# Mutating a minibinder against 6-pyruvoyl tetrahydrobiopterin synthase

The target was 6-pyruvoyl tetrahydrobiopterin synthase.

Target sequence: MSAAGDLRRRARLSRLVSFSASHRLHSPSLSDEENLRVFGKCNNPNGHGHNYKVVVTVHGEIDPVTGMVMNLTDLKEYMEEAIMKPLDHKNLDLDVPYFADAVSTTENVAVYIWESLQKLLPVGALYKVKVFETDNNIVVYKGE

Starting binder sequence: GERERQAELDRLFAELAAARAEAQRLLQLAEEYGTPEDYFRTRAETRAREQPIRRRILAVMRRQ

A model of the two together, with the target as the first chain:
Amino acid sequence: MSAAGDLRRRARLSRLVSFSASHRLHSPSLSDEENLRVFGKCNNPNGHGHNYKVVVTVHGEIDPVTGMVMNLTDLKEYMEEAIMKPLDHKNLDLDVPYFADAVSTTENVAVYIWESLQKLLPVGALYKVKVFETDNNIVVYKGE
Amino acid sequence: GERERQAELDRLFAELAAARAEAQRLLQLAEEYGTPEDYFRTRAETRAREQPIRRRILAVMRRQ
């Protein structure tokens, strides 16, 4: 056994939030025919919506004095500002400037959330963003 | 206005990015040359320096 400061144990911790948003899968780089072929019914110009779930995982060494990797109250606040406020009850394509030029696929939603959090969180803290578009359609992004 | 708000956010994120780059440098030095206590102290200190910047960013974001 070592003193508390001699043992650098690492942990991952996760926080889940949910938001609802509408969108259309449409690429300005494709013709109308190509968009219909590639995206099918998800290309409907009236859009459709999902109840997304997002799991954000951070990691690092456990502080031997506080017992924390990160303050969870802070993580909650970052997720409110980076995920909930910009995305919840929004049309991703019309209300979120990032998606004016990026197709609002679940992959790109995960990338958007990753980039937003990566700018806010302490260096090296962000490990993973996992996005459930449905219970069955899941994307994991780790910044690669 | 919106242009001023966005300009303020851009400045604040640049300030935070610089602080995070310095934190990365200091943490790497603590990893390479320091004790475990040096690492945790450095992490706490760099996070404490960054936190006021984060609070300002969040405050501007809340204004719309």

All structures and outcomes were computed rather than measured, with each effect judged by comparing predicted interfaces.

## 1. p.Leu16Asp, p.Phe40Leu and p.Arg54Val

In the binder's first helix, Leu16 grazed target Lys119 and Leu120. In its second, Phe40 lay against target Arg8 and the Glu61–Pro64 stretch, while Arg54 contacted target Tyr78, Leu120 and Pro122 and hydrogen-bonded to the Leu120 and Leu121 backbone.

The variant was predicted to bind far more weakly than the start, which remained the current lead. It could not be placed reliably on the target, and the three effects could not be separated.

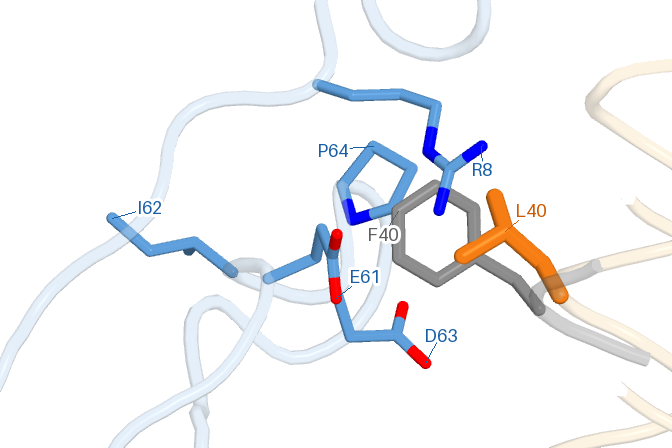
Mutation p.Phe40Leu overlaid on the earlier pose, with the old side chain gray, the new one orange, and target Arg8 and Glu61–Pro64 blue. Here and below, any dashes link polar atoms that lie close in one sampled model; a bond that most other predictions lack is treated as absent in the text.

## 2. p.Gln24Tyr

Binder Gln24, in the first helix, rested against Val123 in a target loop. Tyrosine was predicted to be severely damaging. No dependable binding geometry emerged, perhaps because a rigid aromatic ring was too bulky here.

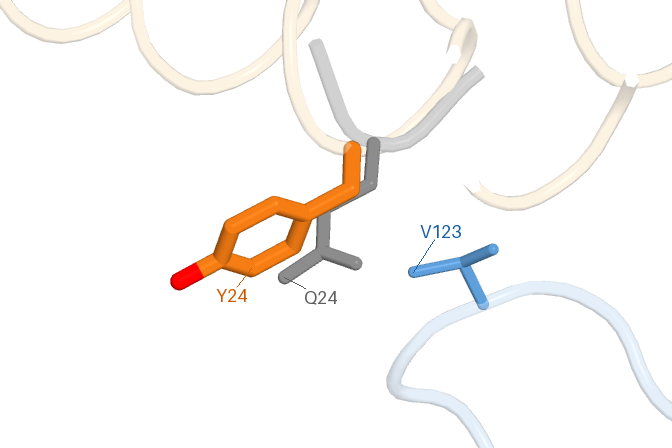
Mutation p.Gln24Tyr beside target Val123.

## 3. p.Gln24Met

The same glutamine, against target Val123, became methionine. The change was predicted to be neutral and was not kept. Methionine maintained the Val123 contact, although binder Phe40 lost its packing against target Arg8. A flexible, unbranched side chain of about glutamine's size seemed sufficient, with or without the amide.

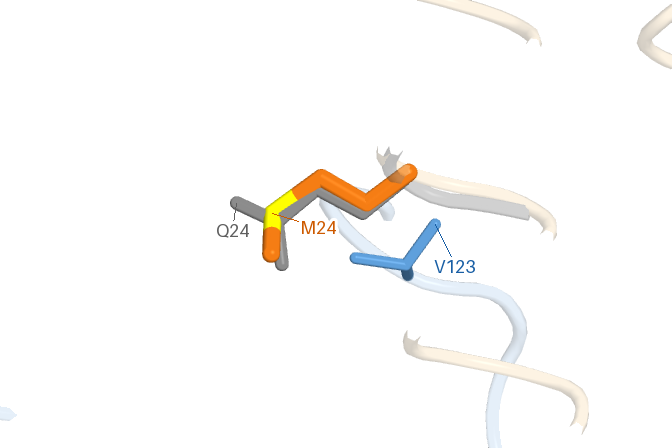
Mutation p.Gln24Met beside target Val123.

## 4. p.Gln24Tyr, p.Leu27Phe and p.Leu58Lys

Binder Gln24 and, marginally, Leu27 touched target Val123. In the second helix, Leu58 sat against Glu77, Tyr78 and Glu81 of a target helix.

Much weaker binding was predicted, with no trustworthy placement. Since p.Gln24Tyr had been severely damaging alone, the result revealed little about the other mutations.

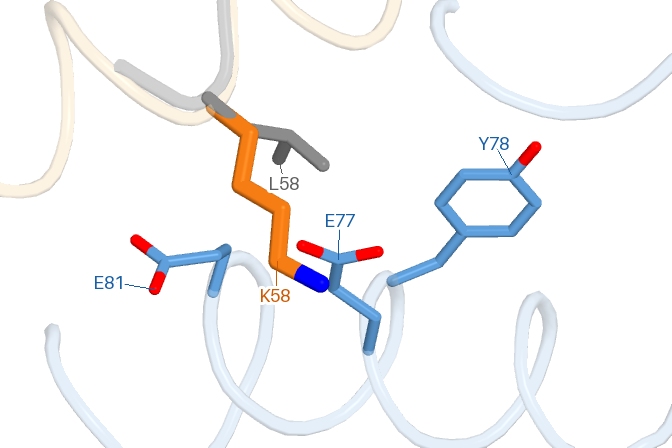
Mutation p.Leu58Lys overlaid on the earlier pose, near target Glu77, Tyr78 and Glu81.

## 5. p.Arg20Lys

From the binder's first helix, Arg20 hydrogen-bonded to the backbone of target Gln118 and Leu121 and leaned on Val123. This variant was predicted to bind far more tightly and became the current lead.

Lys20 kept both hydrogen bonds but left Val123. Packing also disappeared between binder Pro36 and target Gly5, and between binder Arg62 and target Glu81. These contacts did not explain the gain, though lysine's compact ammonium group may have fitted the backbone carbonyls better.

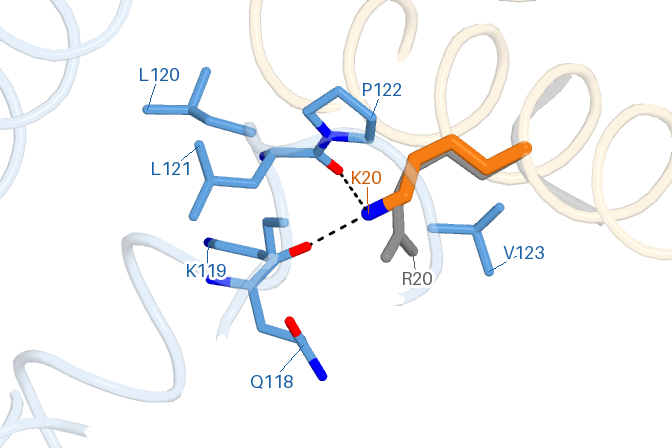
Mutation p.Arg20Lys with target residues Gln118 through Val123.

## 6. p.Phe13Asp, p.Tyr39Trp and p.Gln51His

Binder Phe13, in the first helix, covered target Lys119 and Leu120. In the second, Tyr39 touched target Arg8 and Glu61 and hydrogen-bonded to the latter, while Gln51 hydrogen-bonded to target Asp74 and Tyr78.

Against the current lead, the combination was predicted to be highly deleterious, and its position on the target was uncertain. Putting a charge into a nonpolar contact at position 13 was one possible cause among several.

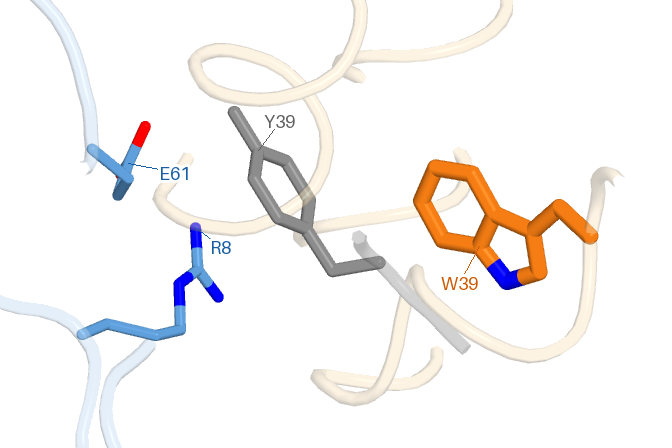
Mutation p.Tyr39Trp overlaid on the earlier pose, near target Arg8 and Glu61.

## 7. p.Arg54Lys

Binder Arg54 lay along target Tyr78, Leu120 and Pro122, hydrogen-bonding to the Leu120 backbone. Lysine was predicted to be very damaging and gave no credible complex. Arginine's reach and flat guanidinium group probably mattered here, so the same conservative swap had opposite effects at positions 20 and 54.

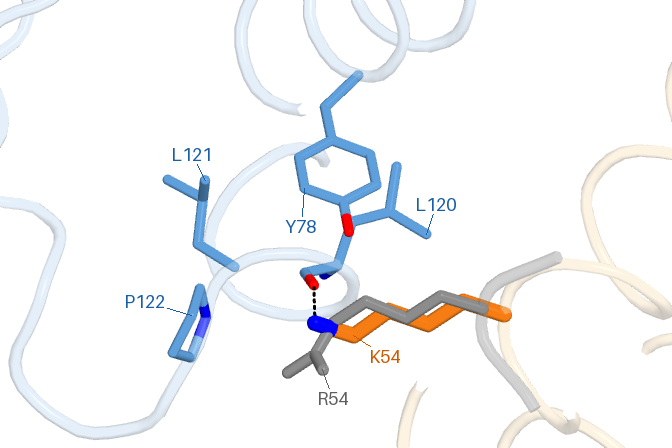
Mutation p.Arg54Lys among target Tyr78, Leu120, Leu121 and Pro122.

## 8. p.Glu31Ser, p.Glu50Lys and p.Leu58His

Binder Glu31, in the first helix, formed a salt bridge with target Arg8. In the second, Glu50 brushed target Pro122, and Leu58 met target Glu77, Tyr78 and Glu81.

This variant was predicted to bind much more weakly. With no reliable geometry and no mutation tested alone, the cause remained open.

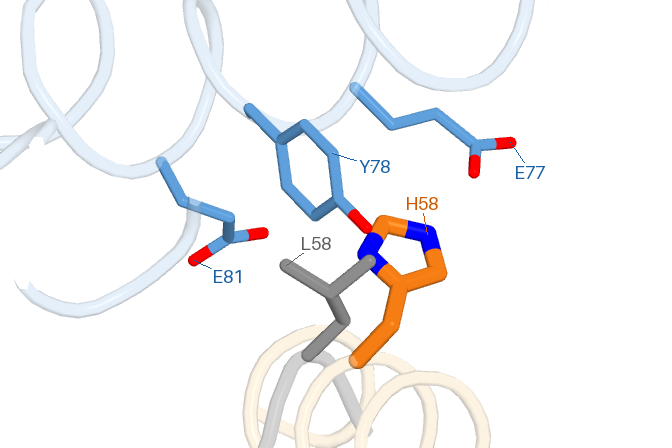
Mutation p.Leu58His with target Glu77, Tyr78 and Glu81.

## 9. p.Tyr39Asp

Binder Tyr39 packed against target Arg8 and Glu61 and hydrogen-bonded to that glutamate. Aspartate was predicted to be strongly deleterious, leaving the binding mode unresolved. Removing the ring likely cost packing, and the new carboxylate may have repelled target Glu61.

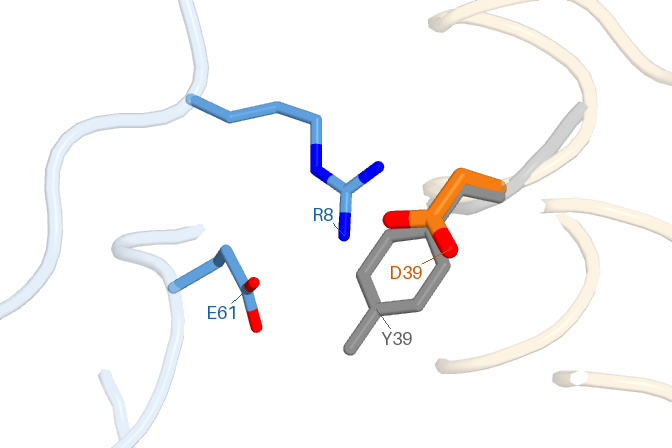
Mutation p.Tyr39Asp overlaid on the earlier pose, near target Arg8 and Glu61.

## 10. p.Arg43His

Arg43, in the binder's second helix, hydrogen-bonded to the backbone of target Glu61. Far weaker binding was predicted with histidine, and no convincing arrangement was found. Shorter and mostly uncharged, histidine probably could not replace that long-reaching interaction.

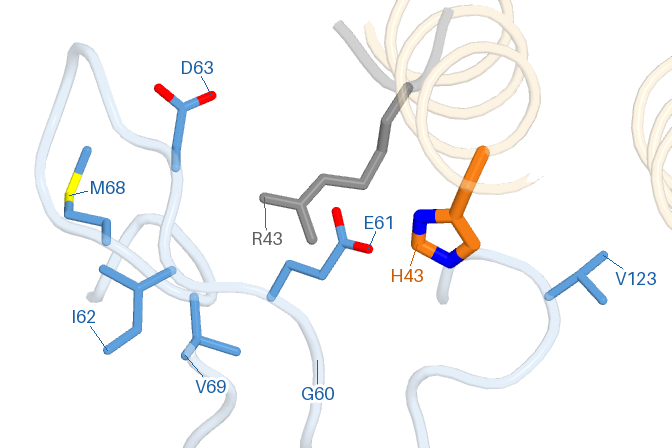
Mutation p.Arg43His with target Gly60–Asp63, Met68, Val69 and Val123.

## 11. p.Gln24Arg, p.Glu50Phe and p.Ile57Phe

Binder Gln24 contacted target Val123, while binder Glu50 and Ile57 only skimmed target Pro122 and Leu120, respectively. Together the mutations were predicted to be severely damaging. The complex was poorly defined; three larger side chains may have crowded the interface, but none could be singled out.

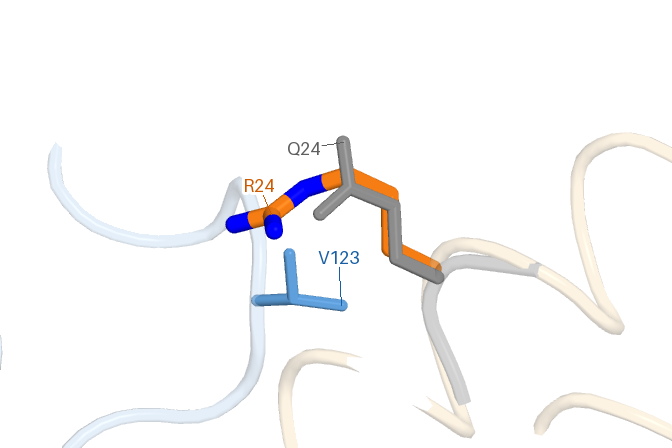
Mutation p.Gln24Arg overlaid on the earlier pose, near target Val123.

## 12. p.Arg47Tyr

Midway along the binder's second helix, Arg47 hydrogen-bonded to the backbone of target Val69 and touched Pro122. Tyrosine was predicted to be advantageous, and it joined Lys20 in the current lead.

Tyr47 kept the Pro122 contact and traded the Val69 bond for hydrogen bonds to target Asp74 and Tyr78. Binder Lys20 gained packing against target Pro122, and binder Arg43 a hydrogen bond to the target Met68 backbone. Meanwhile, binder Arg54 stopped packing against target Leu120 and Pro122, as did binder Leu58 against target Tyr78. Tyrosine plausibly suited this spot because its ring could rest on proline while its hydroxyl reached polar partners.

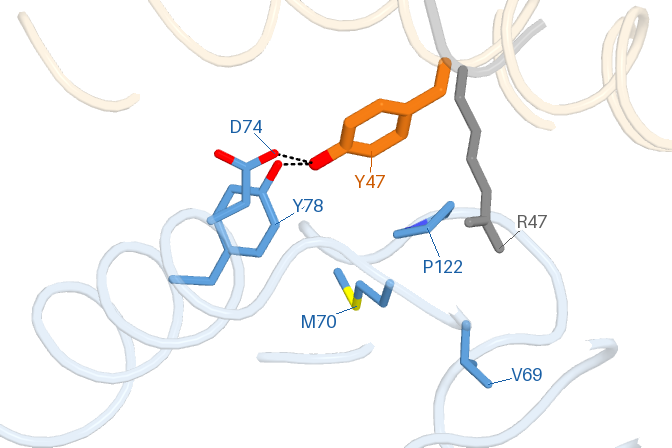
Mutation p.Arg47Tyr with target Val69, Met70, Asp74, Tyr78 and Pro122.

## 13. p.Glu15Leu, p.Ala18Pro and p.Glu31Arg

All three sites lay in the binder's first helix. Glu15 and Ala18 had no persistent target contact, whereas Glu31 paired with target Arg8. The set was predicted to be beneficial, and all three mutations entered the current lead.

Arg31 formed a salt bridge with target Glu61, despite lying near the positive target Arg10. Leu15 and Pro18 made no lasting target contact. Binder Arg43 also gained a salt bridge to Glu61, binder Lys20 bonded to the target Lys119 backbone, and binder Leu58 regained target Tyr78. Binder Arg62 no longer faced the like charge of target Lys85.

Better charge pairing around Glu61 was a plausible explanation, but the mutations were not separated. Proline usually strains helices, so its presence was no evidence that it helped.

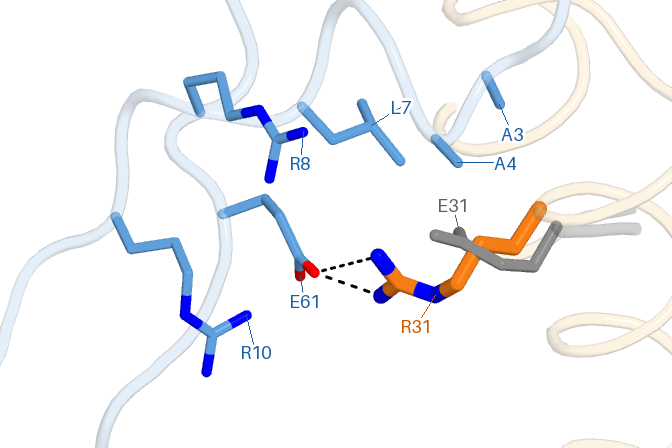
Mutation p.Glu31Arg with target Leu7, Arg8, Arg10 and Glu61.

## 14. p.Arg31Asn

Binder Arg31 paired with target Glu61, close to target Arg10. With asparagine, the design was predicted to bind more weakly, so arginine stayed.

Asn31 hydrogen-bonded to target Arg8, but the salt bridges to Glu61 from binder positions 31 and 43 both vanished. This suggested that engaging Glu61 outweighed any repulsion from Arg10.

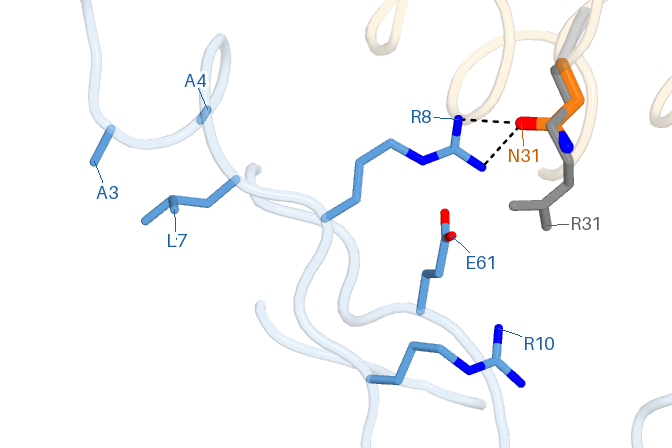
Mutation p.Arg31Asn with target Leu7, Arg8, Arg10 and Glu61.

## 15. p.Tyr39Leu

In the current lead, Tyr39 lay against target Leu7 and Glu61, still hydrogen-bonding to the glutamate. Leucine was predicted to be highly deleterious.

Leu39 retained only the packing against Glu61. Binder Arg43 lost its bonds to the target Glu61 and Met68 backbone, and binder Lys20 lost target Pro122. Alongside the aspartate result, this implied that tyrosine's ring and hydroxyl helped seat the binder in a way that hydrophobicity alone could not.

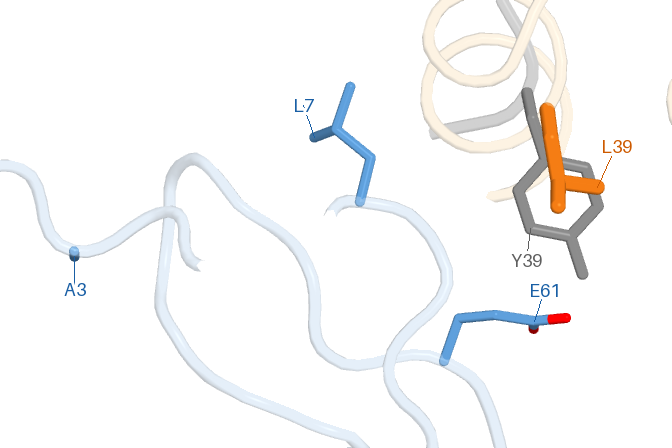
Mutation p.Tyr39Leu with target Ala3, Leu7 and Glu61.

## 16. p.Tyr39Lys, p.Met61His and p.Arg62Lys

Binder Tyr39 contacted target Leu7 and Glu61. Near the binder's C-terminus, Met61 touched target Glu81, while Arg62 formed salt bridges with target Glu77 and Glu81 and a backbone hydrogen bond to target Lys85.

The prediction was for much weaker binding, without a well-defined complex. Losing Tyr39 may have been enough, given its earlier replacements, but the other mutations could have contributed.

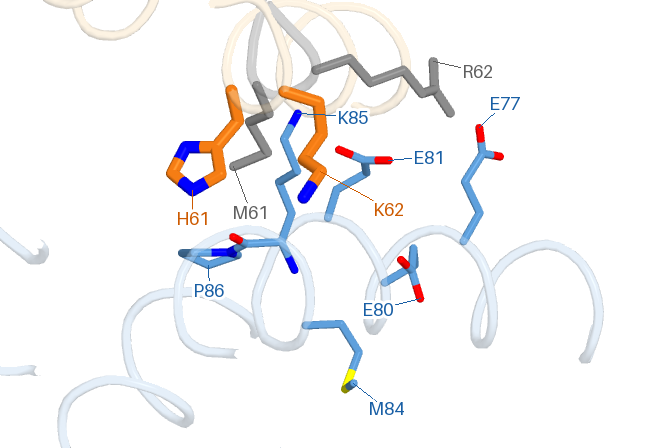
Mutations p.Met61His and p.Arg62Lys overlaid on the earlier pose, near target Glu77, Glu81 and Lys85.

## 17. p.Phe13Tyr, p.Leu27Pro and p.Arg43Pro

Binder Phe13 rested on target Lys119 and Leu120, and binder Leu27 just reached target Val123. Binder Arg43 bonded to the backbone of target Glu61 and Met68 and paired with the Glu61 carboxylate.

These mutations were predicted to be very damaging, and no reliable placement resulted. The prolines may have distorted both helices, besides removing Arg43's interactions, though individual effects were unknown.

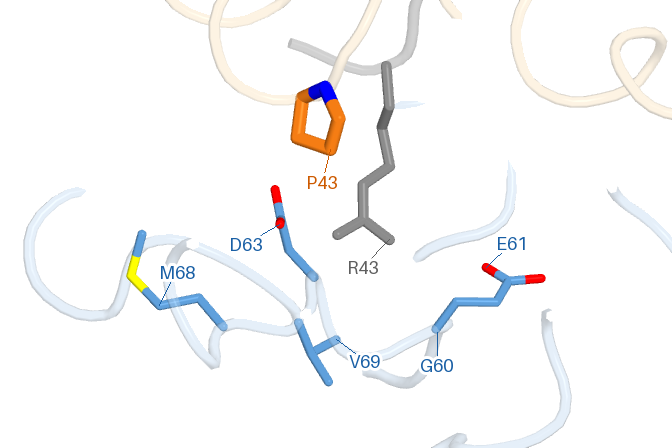
Mutation p.Arg43Pro overlaid on the earlier pose, near target Glu61, Met68 and Val69.

## The best design and what the predictions favored

Variant 13 was best overall and was predicted to bind far more tightly than the start, with a confidently modelled interface. It carried p.Glu15Leu, p.Ala18Pro, p.Arg20Lys, p.Glu31Arg and p.Arg47Tyr.

Final binder sequence: GERERQAELDRLFALLAPAKAEAQRLLQLAREYGTPEDYFRTRAETYAREQPIRRRILAVMRRQ

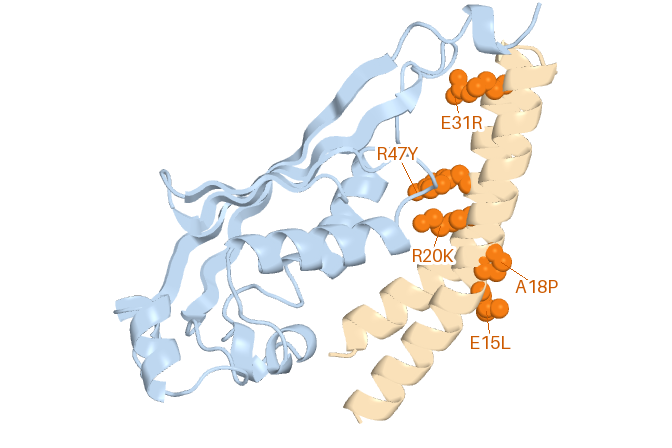
The final complex, with the target pale blue, the binder pale orange and side chains differing from the start as orange spheres.

Around target Gln118–Val123, the predictions favored lysine at binder position 20 and arginine at 54, both bonding to backbone. Position 24 tolerated glutamine or methionine, and tyrosine at 47 linked target Pro122 to Asp74 and Tyr78. Around target Glu61, they favored tyrosine at binder position 39, flanked by arginines at 31 and 43.

Binder Phe13, Phe40, Leu58 and Met61 supplied nonpolar packing, while Gln51 and Arg62 added polar contacts. These were changed only in combinations, so their individual requirements remained uncertain.

The predictions argued against tyrosine at binder position 24, asparagine at 31, aspartate or leucine at 39, histidine at 43 and lysine at 54. At these sites, a side chain's reach and shape appeared to matter alongside its charge.